# Designing a minibinder against a helix-turn-helix DNA-binding domain protein

Target sequence: MSDNQATDGPRFPHVHVELVGQDGNAMSIIGRVAAALRGGGADTREVNQFVNEAMSGDYDNVIATACRWVEVS

Starting binder: SPKINDAEPVRRELRRLIKKVRKNPKHADEFGAKADEIAEDLDSRRVMRALADIAITLEETDDDDKIQAALDNAMREIRLRLLLMRLLKLQ

This is the structural model for those sequences.
Amino acid sequence: MSDNQATDGPRFPHVHVELVGQDGNAMSIIGRVAAALRGGGADTREVNQFVNEAMSGDYDNVIATACRWVEVS
Amino acid sequence: SPKINDAEPVRRELRRLIKKVRKNPKHADEFGAKADEIAEDLDSRRVMRALADIAITLEETDDDDKIQAALDNAMREIRLRLLLMRLLKLQ
Repeated sequence: MSDNQATDGPRFPHVHVELVGQDGNAMSIIGRVAAALRGGGADTREVNQFVNEAMSGDYDNVIATACRWVEVS
Repeated sequence: SPKINDAEPVRRELRRLIKKVRKNPKHADEFGAKADEIAEDLDSRRVMRALADIAITLEETDDDDKIQAALDNAMREIRLRLLLMRLLKLQ
């Protein structure tokens, strides 16, 4: 069993979101990841935290935040 | 793109795009692009969040009442932001 205290795996490693190919716009990515988080068991507070983090910067920040929260392919 | 100075054209366009996404989820990118434009033009994190909530709702459910509530909330934020921009002369 892996100890996540020091590792950088996403917060919801069982939640997968495909972002392959053409960049989707920021809003579309946020919507898909937030919905996937909720379907994967994230509660309202956790989904709100994801959205707030994703919105806190530019497009690169949306991608970086998605990678911190879910498995992105 | 033209600056936003009235909420009703925005509401009409959002309703049109929501209908398109509900018919075919492939149109989610078109909704997202317009939402990004609106949020950027109004320069409001509250508007951006409300538009994101529409996108999230459309991904999660087909419930008419939830979708309408998300649109109503976004329009409330947009109208407030437009009023504030006029009062603070930010337009």

All structures and outcomes here come from computation, not from experiment.

## Ala52Arg

What happens when Ala52, in the binder's third helix, becomes arginine?

Result: The replacement is predicted to weaken binding. Ala52 lies just within reach of the target's Met27 and Ile30, whereas the mutant cannot be placed reliably on the target. A long, charged side chain probably fits poorly beside these nonpolar residues. Alanine stays.

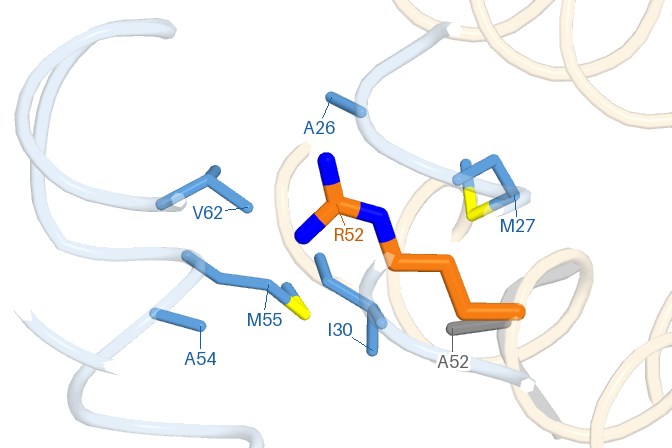
Ala52Arg overlaid on the earlier design's pose near the target's Met27, Ile30 and Met55, with the old side chain gray, the new one orange and target residues blue. Each close-up shows one of several predicted models, with close polar atoms joined by dashes; some don't hold up in repeat predictions, and the text doesn't count them.

## Leu80Arg

How does arginine compare with Leu80 in the binder's fourth helix?

Result: The modelled interaction gets stronger. Neither side chain makes lasting contact with the target, so the contacts offer no explanation, and any benefit is presumably indirect. This mutant becomes the running best.

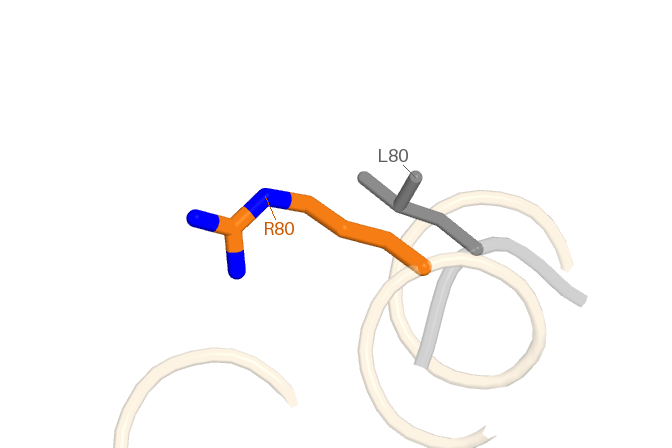
Leu80Arg, with no target residue near enough to show.

## His27Ser, Asp29Asn, Gln68Glu and Leu84Arg

What follows from two replacements in the binder's second helix and two in its fourth?

Result: Together they are predicted to strengthen binding. Only position 29 steadily touches the target. Asn29 keeps the backbone hydrogen bond that aspartate makes to the target's Asn25 and adds one to Ser28, while the binder's Asp36 comes to rest against the target's Met27. No single replacement can be credited, and all four pass into the running best.

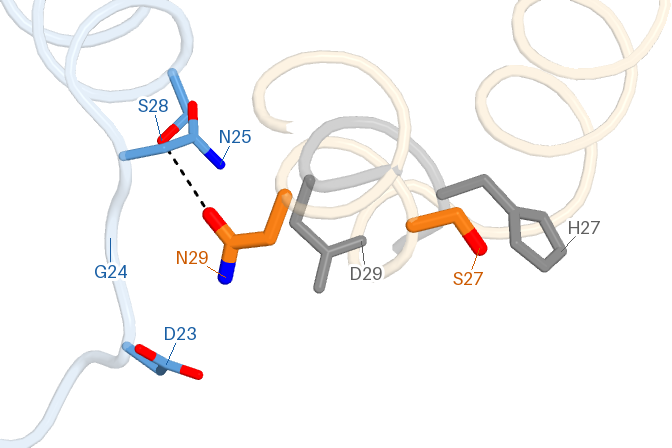
Asp29Asn and His27Ser with the target's Asp23, Asn25 and Ser28.

## Met48Lys

What does lysine do in place of Met48 in the binder's third helix?

Result: Predicted binding strengthens. Methionine simply lies against the target's Met55. Lysine preserves that contact and also hydrogen-bonds to the Met55 backbone, so its hydrocarbon stem and amino tip may both be useful. The gain comes even though the binder's Arg45 gives up its own bond to that backbone and Asp36 stops packing against the target's Met27. Lys48 joins the running best.

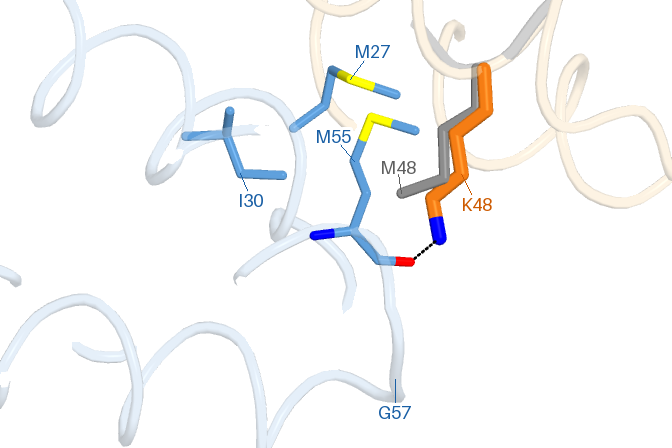
Met48Lys with the target's Met27, Met55 and Gly57.

## Arg49Trp

How does the binder fare with tryptophan at position 49 of its third helix?

Result: The modelled interaction gets much weaker. Arg49 hydrogen-bonds to the target's Asn48 and Asn52 while leaning on Val51 and Met55. With tryptophan, no dependable bound arrangement emerges. A rigid ring probably cannot reproduce arginine's combination of a flexible stem and a tip rich in hydrogen-bond donors. The running best keeps Arg49.

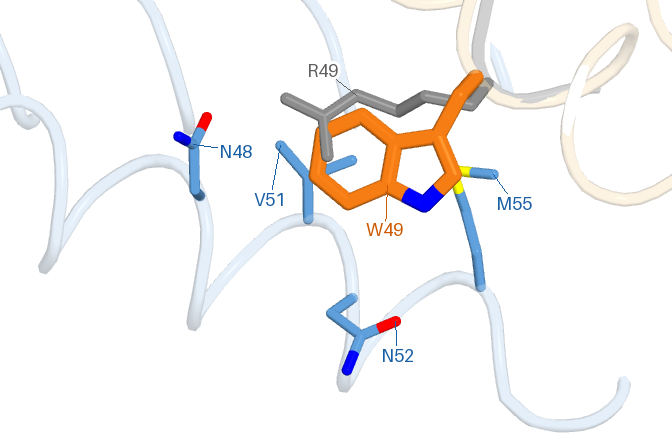
Arg49Trp with the target's Asn48, Val51, Asn52 and Met55.

## Glu8Ala, Ala28Ile, Lys48Met and Ala52Ile

What is the effect of four nonpolar replacements across the binder's first three helices?

Result: This set is predicted to weaken binding greatly. Position 8 stays clear of the target. Ile28 presses on the target's Ser28 and Ile52 on Met27, Ile30 and Met55, where the alanines only brush the surface. Met48 touches Met27 and Met55 but lacks lysine's backbone bond.

Elsewhere, the binder's Asn29 and Gly32 gain hydrogen bonds to the target's Asp23 and Asn25, respectively, while Asp36 loses its bonds to the backbone of Ala26 and Met27. Extra packing may not repay the lost polar contacts, though the replacements cannot be judged separately. None is kept.

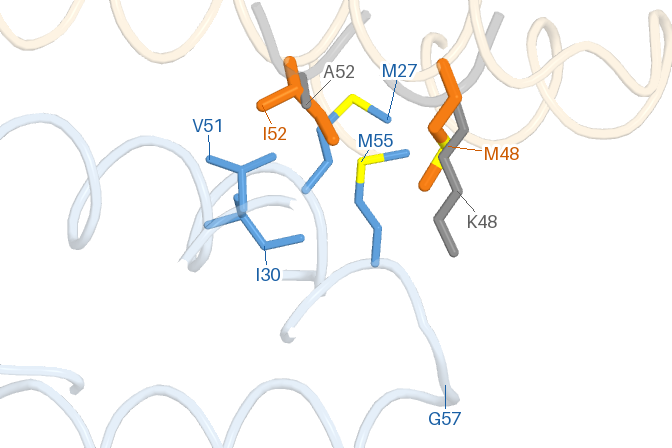
Ala52Ile and Lys48Met with the target's Met27, Ile30, Val51 and Met55.

## Asn5Lys, Asp41Ala, Ser44Asp and Lys48Met

What happens when binder loop positions 5 and 44 change along with helical positions 41 and 48?

Result: Predicted binding weakens sharply. Positions 5, 41 and 44 have no persistent target contact before or after. Met48 still rests on the target's Met55, without the hydrogen bond to its backbone. That loss is a plausible cause, although the other replacements may contribute indirectly. The running best is unchanged.

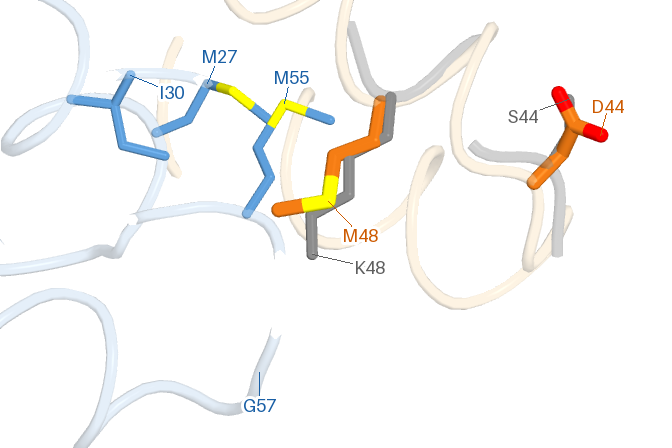
Lys48Met and Ser44Asp with the target's Met27, Met55 and Gly57.

## Glu59Asp

What comes of exchanging Glu59, in the binder's third helix, for aspartate?

Result: The modelled interaction becomes far weaker. Glu59 lies along the target's Gly31, Arg32 and Ala35, but the mutant's position on the target is uncertain. Aspartate has the same charge and is one carbon shorter, which suggests that reach matters here and charge alone is not enough. Glutamate stays.

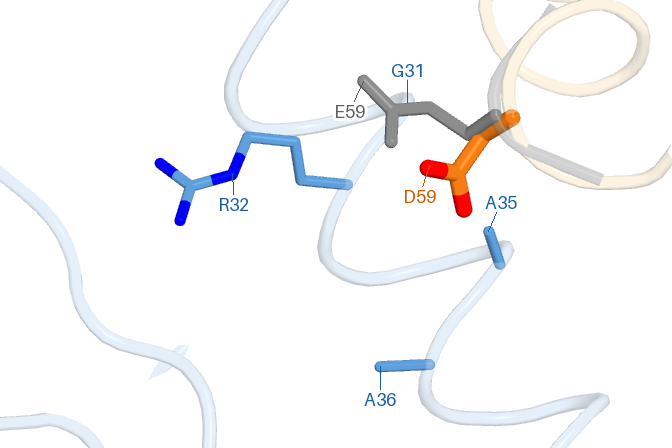
Glu59Asp overlaid on the earlier design's pose near the target's Gly31, Arg32 and Ala35.

## Ala28Ile, Arg49Gln, Ala52Ser and Glu59Ser

How does one replacement in the binder's second helix combine with three in its third?

Result: The combination is predicted to weaken binding severely. No trustworthy complex emerges, so the new contacts are unknown. The two alanines only graze the target, but glutamine lacks the length and charge of Arg49, and serine is probably too short to cover the target's Gly31, Arg32 and Ala35 as Glu59 does. Either could matter, but the blame cannot be divided. All four are dropped.

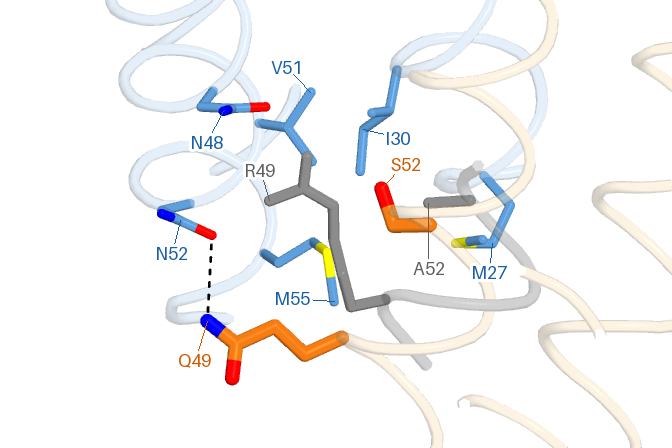
Arg49Gln and Ala52Ser with the target's Met27, Ile30, Asn48, Asn52 and Met55.

## Leu83Arg

What does arginine do in place of Leu83 in the binder's fourth helix?

Result: The replacement is predicted to strengthen binding. As at position 80, neither residue holds a contact with the target. Trading a greasy side chain for a charged one might suit the binder's own surface, but the contacts do not show why it helps. Arg83 enters the running best.

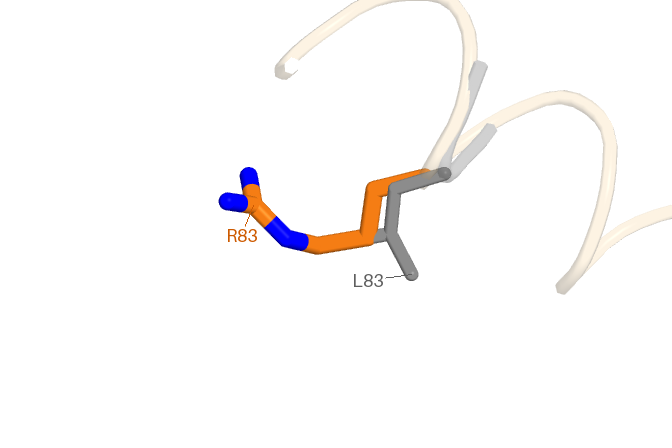
Leu83Arg, with no target residue in range of the view.

## Asn29Lys

How does lysine compare with Asn29 in the binder's second helix?

Result: The modelled interaction gets much weaker. Asn29 sits against the target's Asp23 and makes a backbone hydrogen bond to Asn25. Lysine retains that bond and forms a salt bridge with Asp23, so the contacts alone do not explain the loss. An exposed salt bridge may be worth less than a compact fit against this target loop. Asn29 is retained.

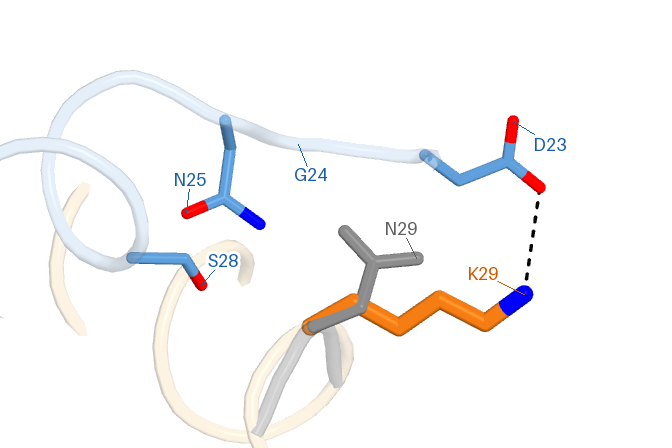
Asn29Lys with the target's Asp23, Asn25 and Ser28.

## Asn29Asp, Ala33Lys, Lys48Met and Arg84Lys

What follows from these four replacements across the binder's second, third and fourth helices?

Result: A large weakening of binding is predicted. Asp29 keeps the backbone bond to the target's Asn25 and hydrogen-bonds to Ser28, but it puts a negative charge beside the target's Asp23. Met48 packs against the target's Met27 and Met55, and the bond to the Met55 backbone passes to the binder's Arg45. Position 33 still only skims the target's Asn25, and position 84 remains out of contact. Charge repulsion and the loss of Lys48 are both possible causes. The running best stands.

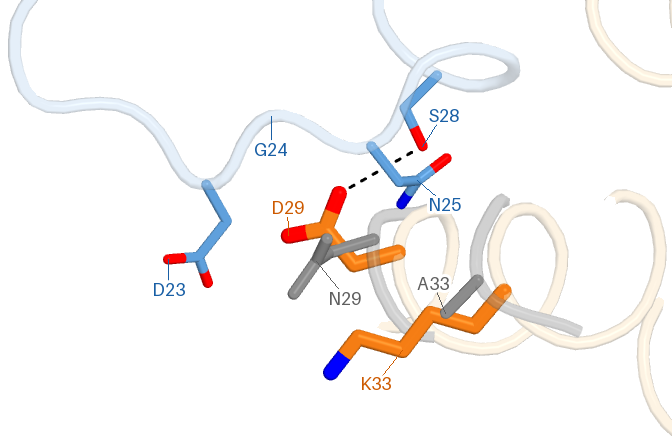
Asn29Asp and Ala33Lys with the target's Asp23, Asn25 and Ser28.

## Lys48Met

What happens when the binder's Lys48 returns to methionine with nothing else changed?

Result: On its own, this replacement is predicted to weaken binding greatly. Met48 stays against the target's Met55 but cannot donate lysine's hydrogen bond. The binder's Arg45 bonds to the Met55 backbone instead, apparently without compensating. This replacement could therefore account for much of the loss in the earlier combinations containing it, leaving their other replacements hard to judge. Lysine stays.

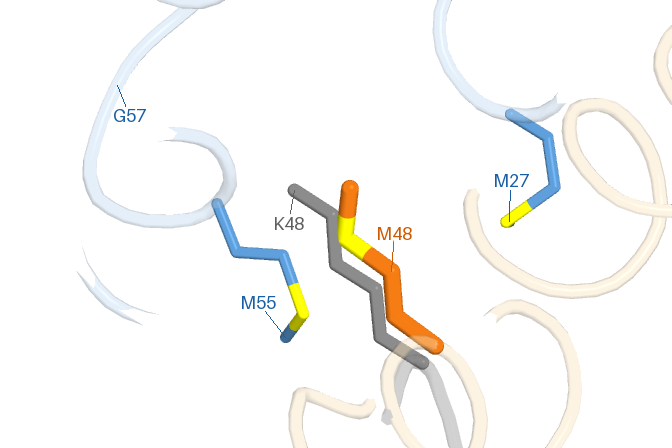
Lys48Met with the target's Met27, Met55 and Gly57.

## Glu60Ala

How does the binder respond to alanine in place of Glu60 in its third helix?

Result: Predicted binding becomes far weaker. Glu60 rests on the target's Ala35 and forms a salt bridge with Arg38. Alanine scarcely reaches Ala35 and has no charge to offer Arg38, so losing both packing and charge pairing probably explains the drop. The running best keeps Glu60.

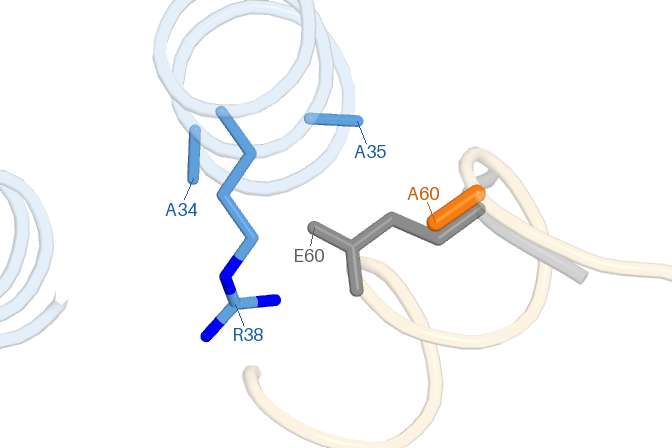
Glu60Ala with the target's Ala34, Ala35 and Arg38.

## Arg49Leu

What is the effect of leucine at binder position 49?

Result: The modelled interaction weakens drastically, and the mutant has no reliable placement on the target. Leucine could in principle pack against the target's Val51 and Met55, but its side chain cannot hydrogen-bond to Asn48 and Asn52 as arginine does. Nonpolar bulk alone seems insufficient, and leucine is not adopted.

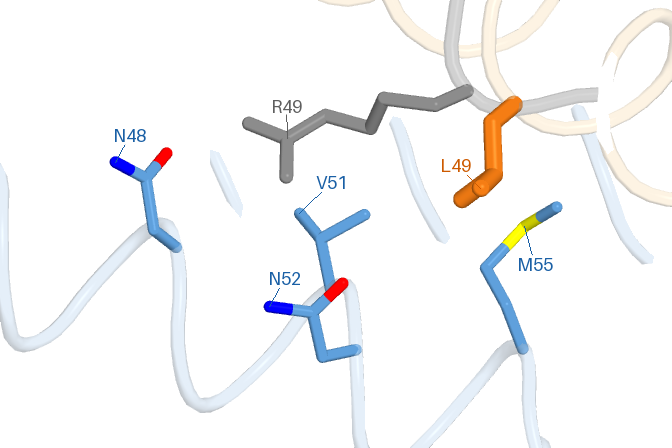
Arg49Leu with the target's Asn48, Val51, Asn52 and Met55.

## Arg49Ala

How does alanine fare at the same binder position?

Result: Alanine is predicted to weaken binding severely. It removes the stem that covers the target's Val51 and Met55 and the tip that bonds to Asn48 and Asn52, and no convincing complex remains. Since small, medium and large replacements all do poorly, the likely cause is the absence of arginine's interactions more than crowding. Arg49 stays.

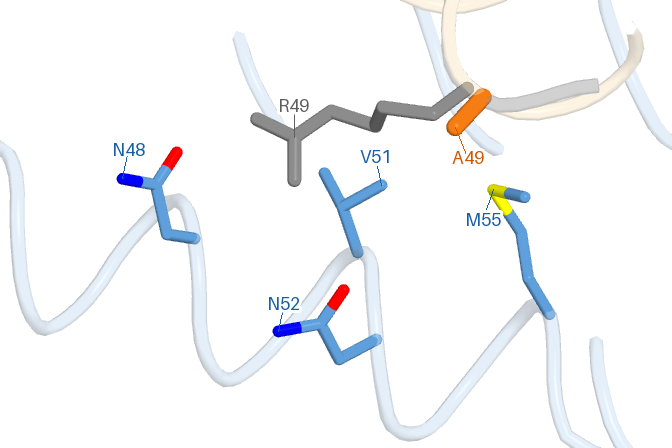
Arg49Ala with the target's Asn48, Val51, Asn52 and Met55.

## Glu59Met

What happens when methionine takes the place of the binder's Glu59?

Result: The modelled interaction gets much weaker. Methionine still touches the target's Arg32 and Ala35 but no longer Gly31. Farther away, the binder's Asp36 and Lys48 lose their bonds to the backbone of the target's Ala26 and Met55, respectively, hinting at a shifted fit. Taken with the aspartate mutant, this suggests that the position needs both length and an acidic tip, although no salt bridge to Arg32 is seen. Glu59 is retained.

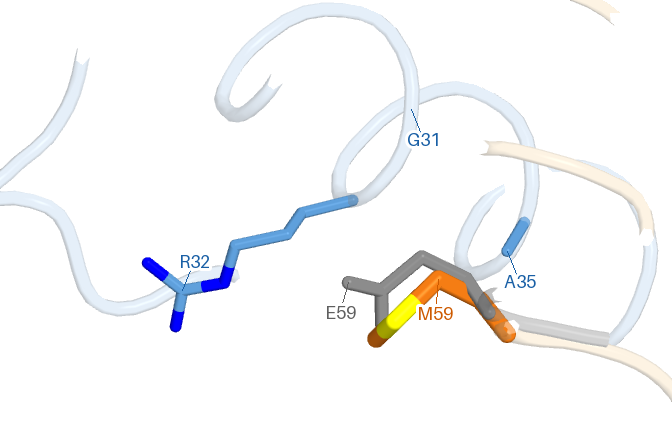
Glu59Met with the target's Gly31, Arg32 and Ala35.

## Glu60Pro

How does proline compare with the binder's Glu60?

Result: Proline is predicted to weaken binding greatly. It only grazes the target's Arg38, losing the salt bridge and the packing against Ala35. The binder's Asp36, Lys48 and Ala52 gain contact with the target's Met27, but Arg45 leaves Met55, Lys48 loses its backbone bond, and Glu59 leaves Gly31. Proline may distort the helix, though the alanine mutant suggests that losing glutamate is damaging enough. The running best does not change.

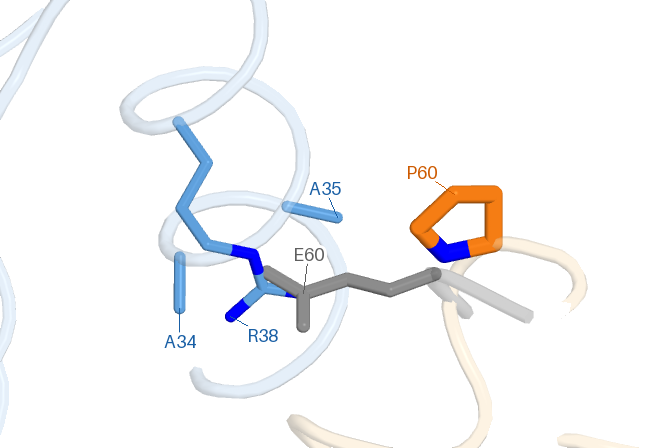
Glu60Pro with the target's Ala34, Ala35 and Arg38.

## The best design

The best design overall carries His27Ser, Asp29Asn, Met48Lys, Gln68Glu, Leu80Arg, Leu83Arg and Leu84Arg. Its interface is modelled with confidence, and it is predicted to bind far more strongly than the starting binder.

Final sequence: SPKINDAEPVRRELRRLIKKVRKNPKSANEFGAKADEIAEDLDSRRVKRALADIAITLEETDDDDKIEAALDNAMREIRRRLRRMRLLKLQ

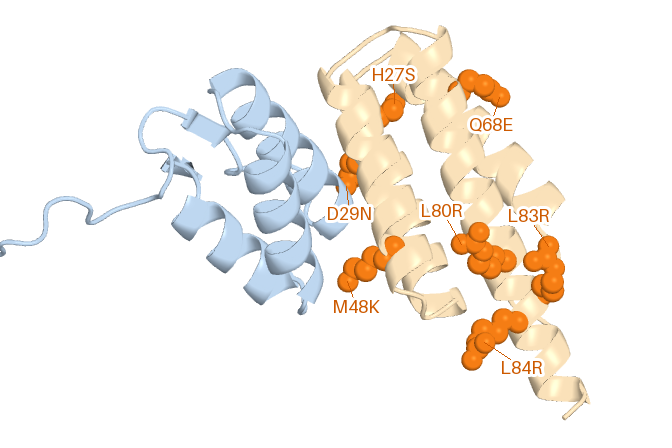
The whole final complex, with the target pale blue, the binder pale orange and the side chains that differ from the start as orange spheres.

## What this target wants from a binder

The predictions favor long side chains on the binder's third helix that pack with their stems and end in a charged tip. Arg49 covers the target's Val51 and Met55 and bonds to Asn48 and Asn52. Lys48 lies on Met55 and bonds to its backbone. Glu59 fits along Gly31, Arg32 and Ala35, and Glu60 pairs with Arg38. Between these pairs, small Ala52 is favored over arginine.

On the second helix, the models prefer compact, neutral Asn29 to lysine beside the target's Asp23. The binder's Asp36 bonds to the backbone of the target's Ala26 and Met27, while binder residues Ala35, Arg45 and Ile56 pack against the target's Met27, Met55 and Ala34, respectively. These four positions are never varied, so their needs remain untested. Away from the interface, arginine is favored over leucine at binder positions 80 and 83, for reasons the contacts do not reveal.

The predictions argue against nonpolar replacements at binder positions 48, 49, 59 and 60, against shortening Glu59, and against assuming that an added salt bridge or extra packing makes a better design.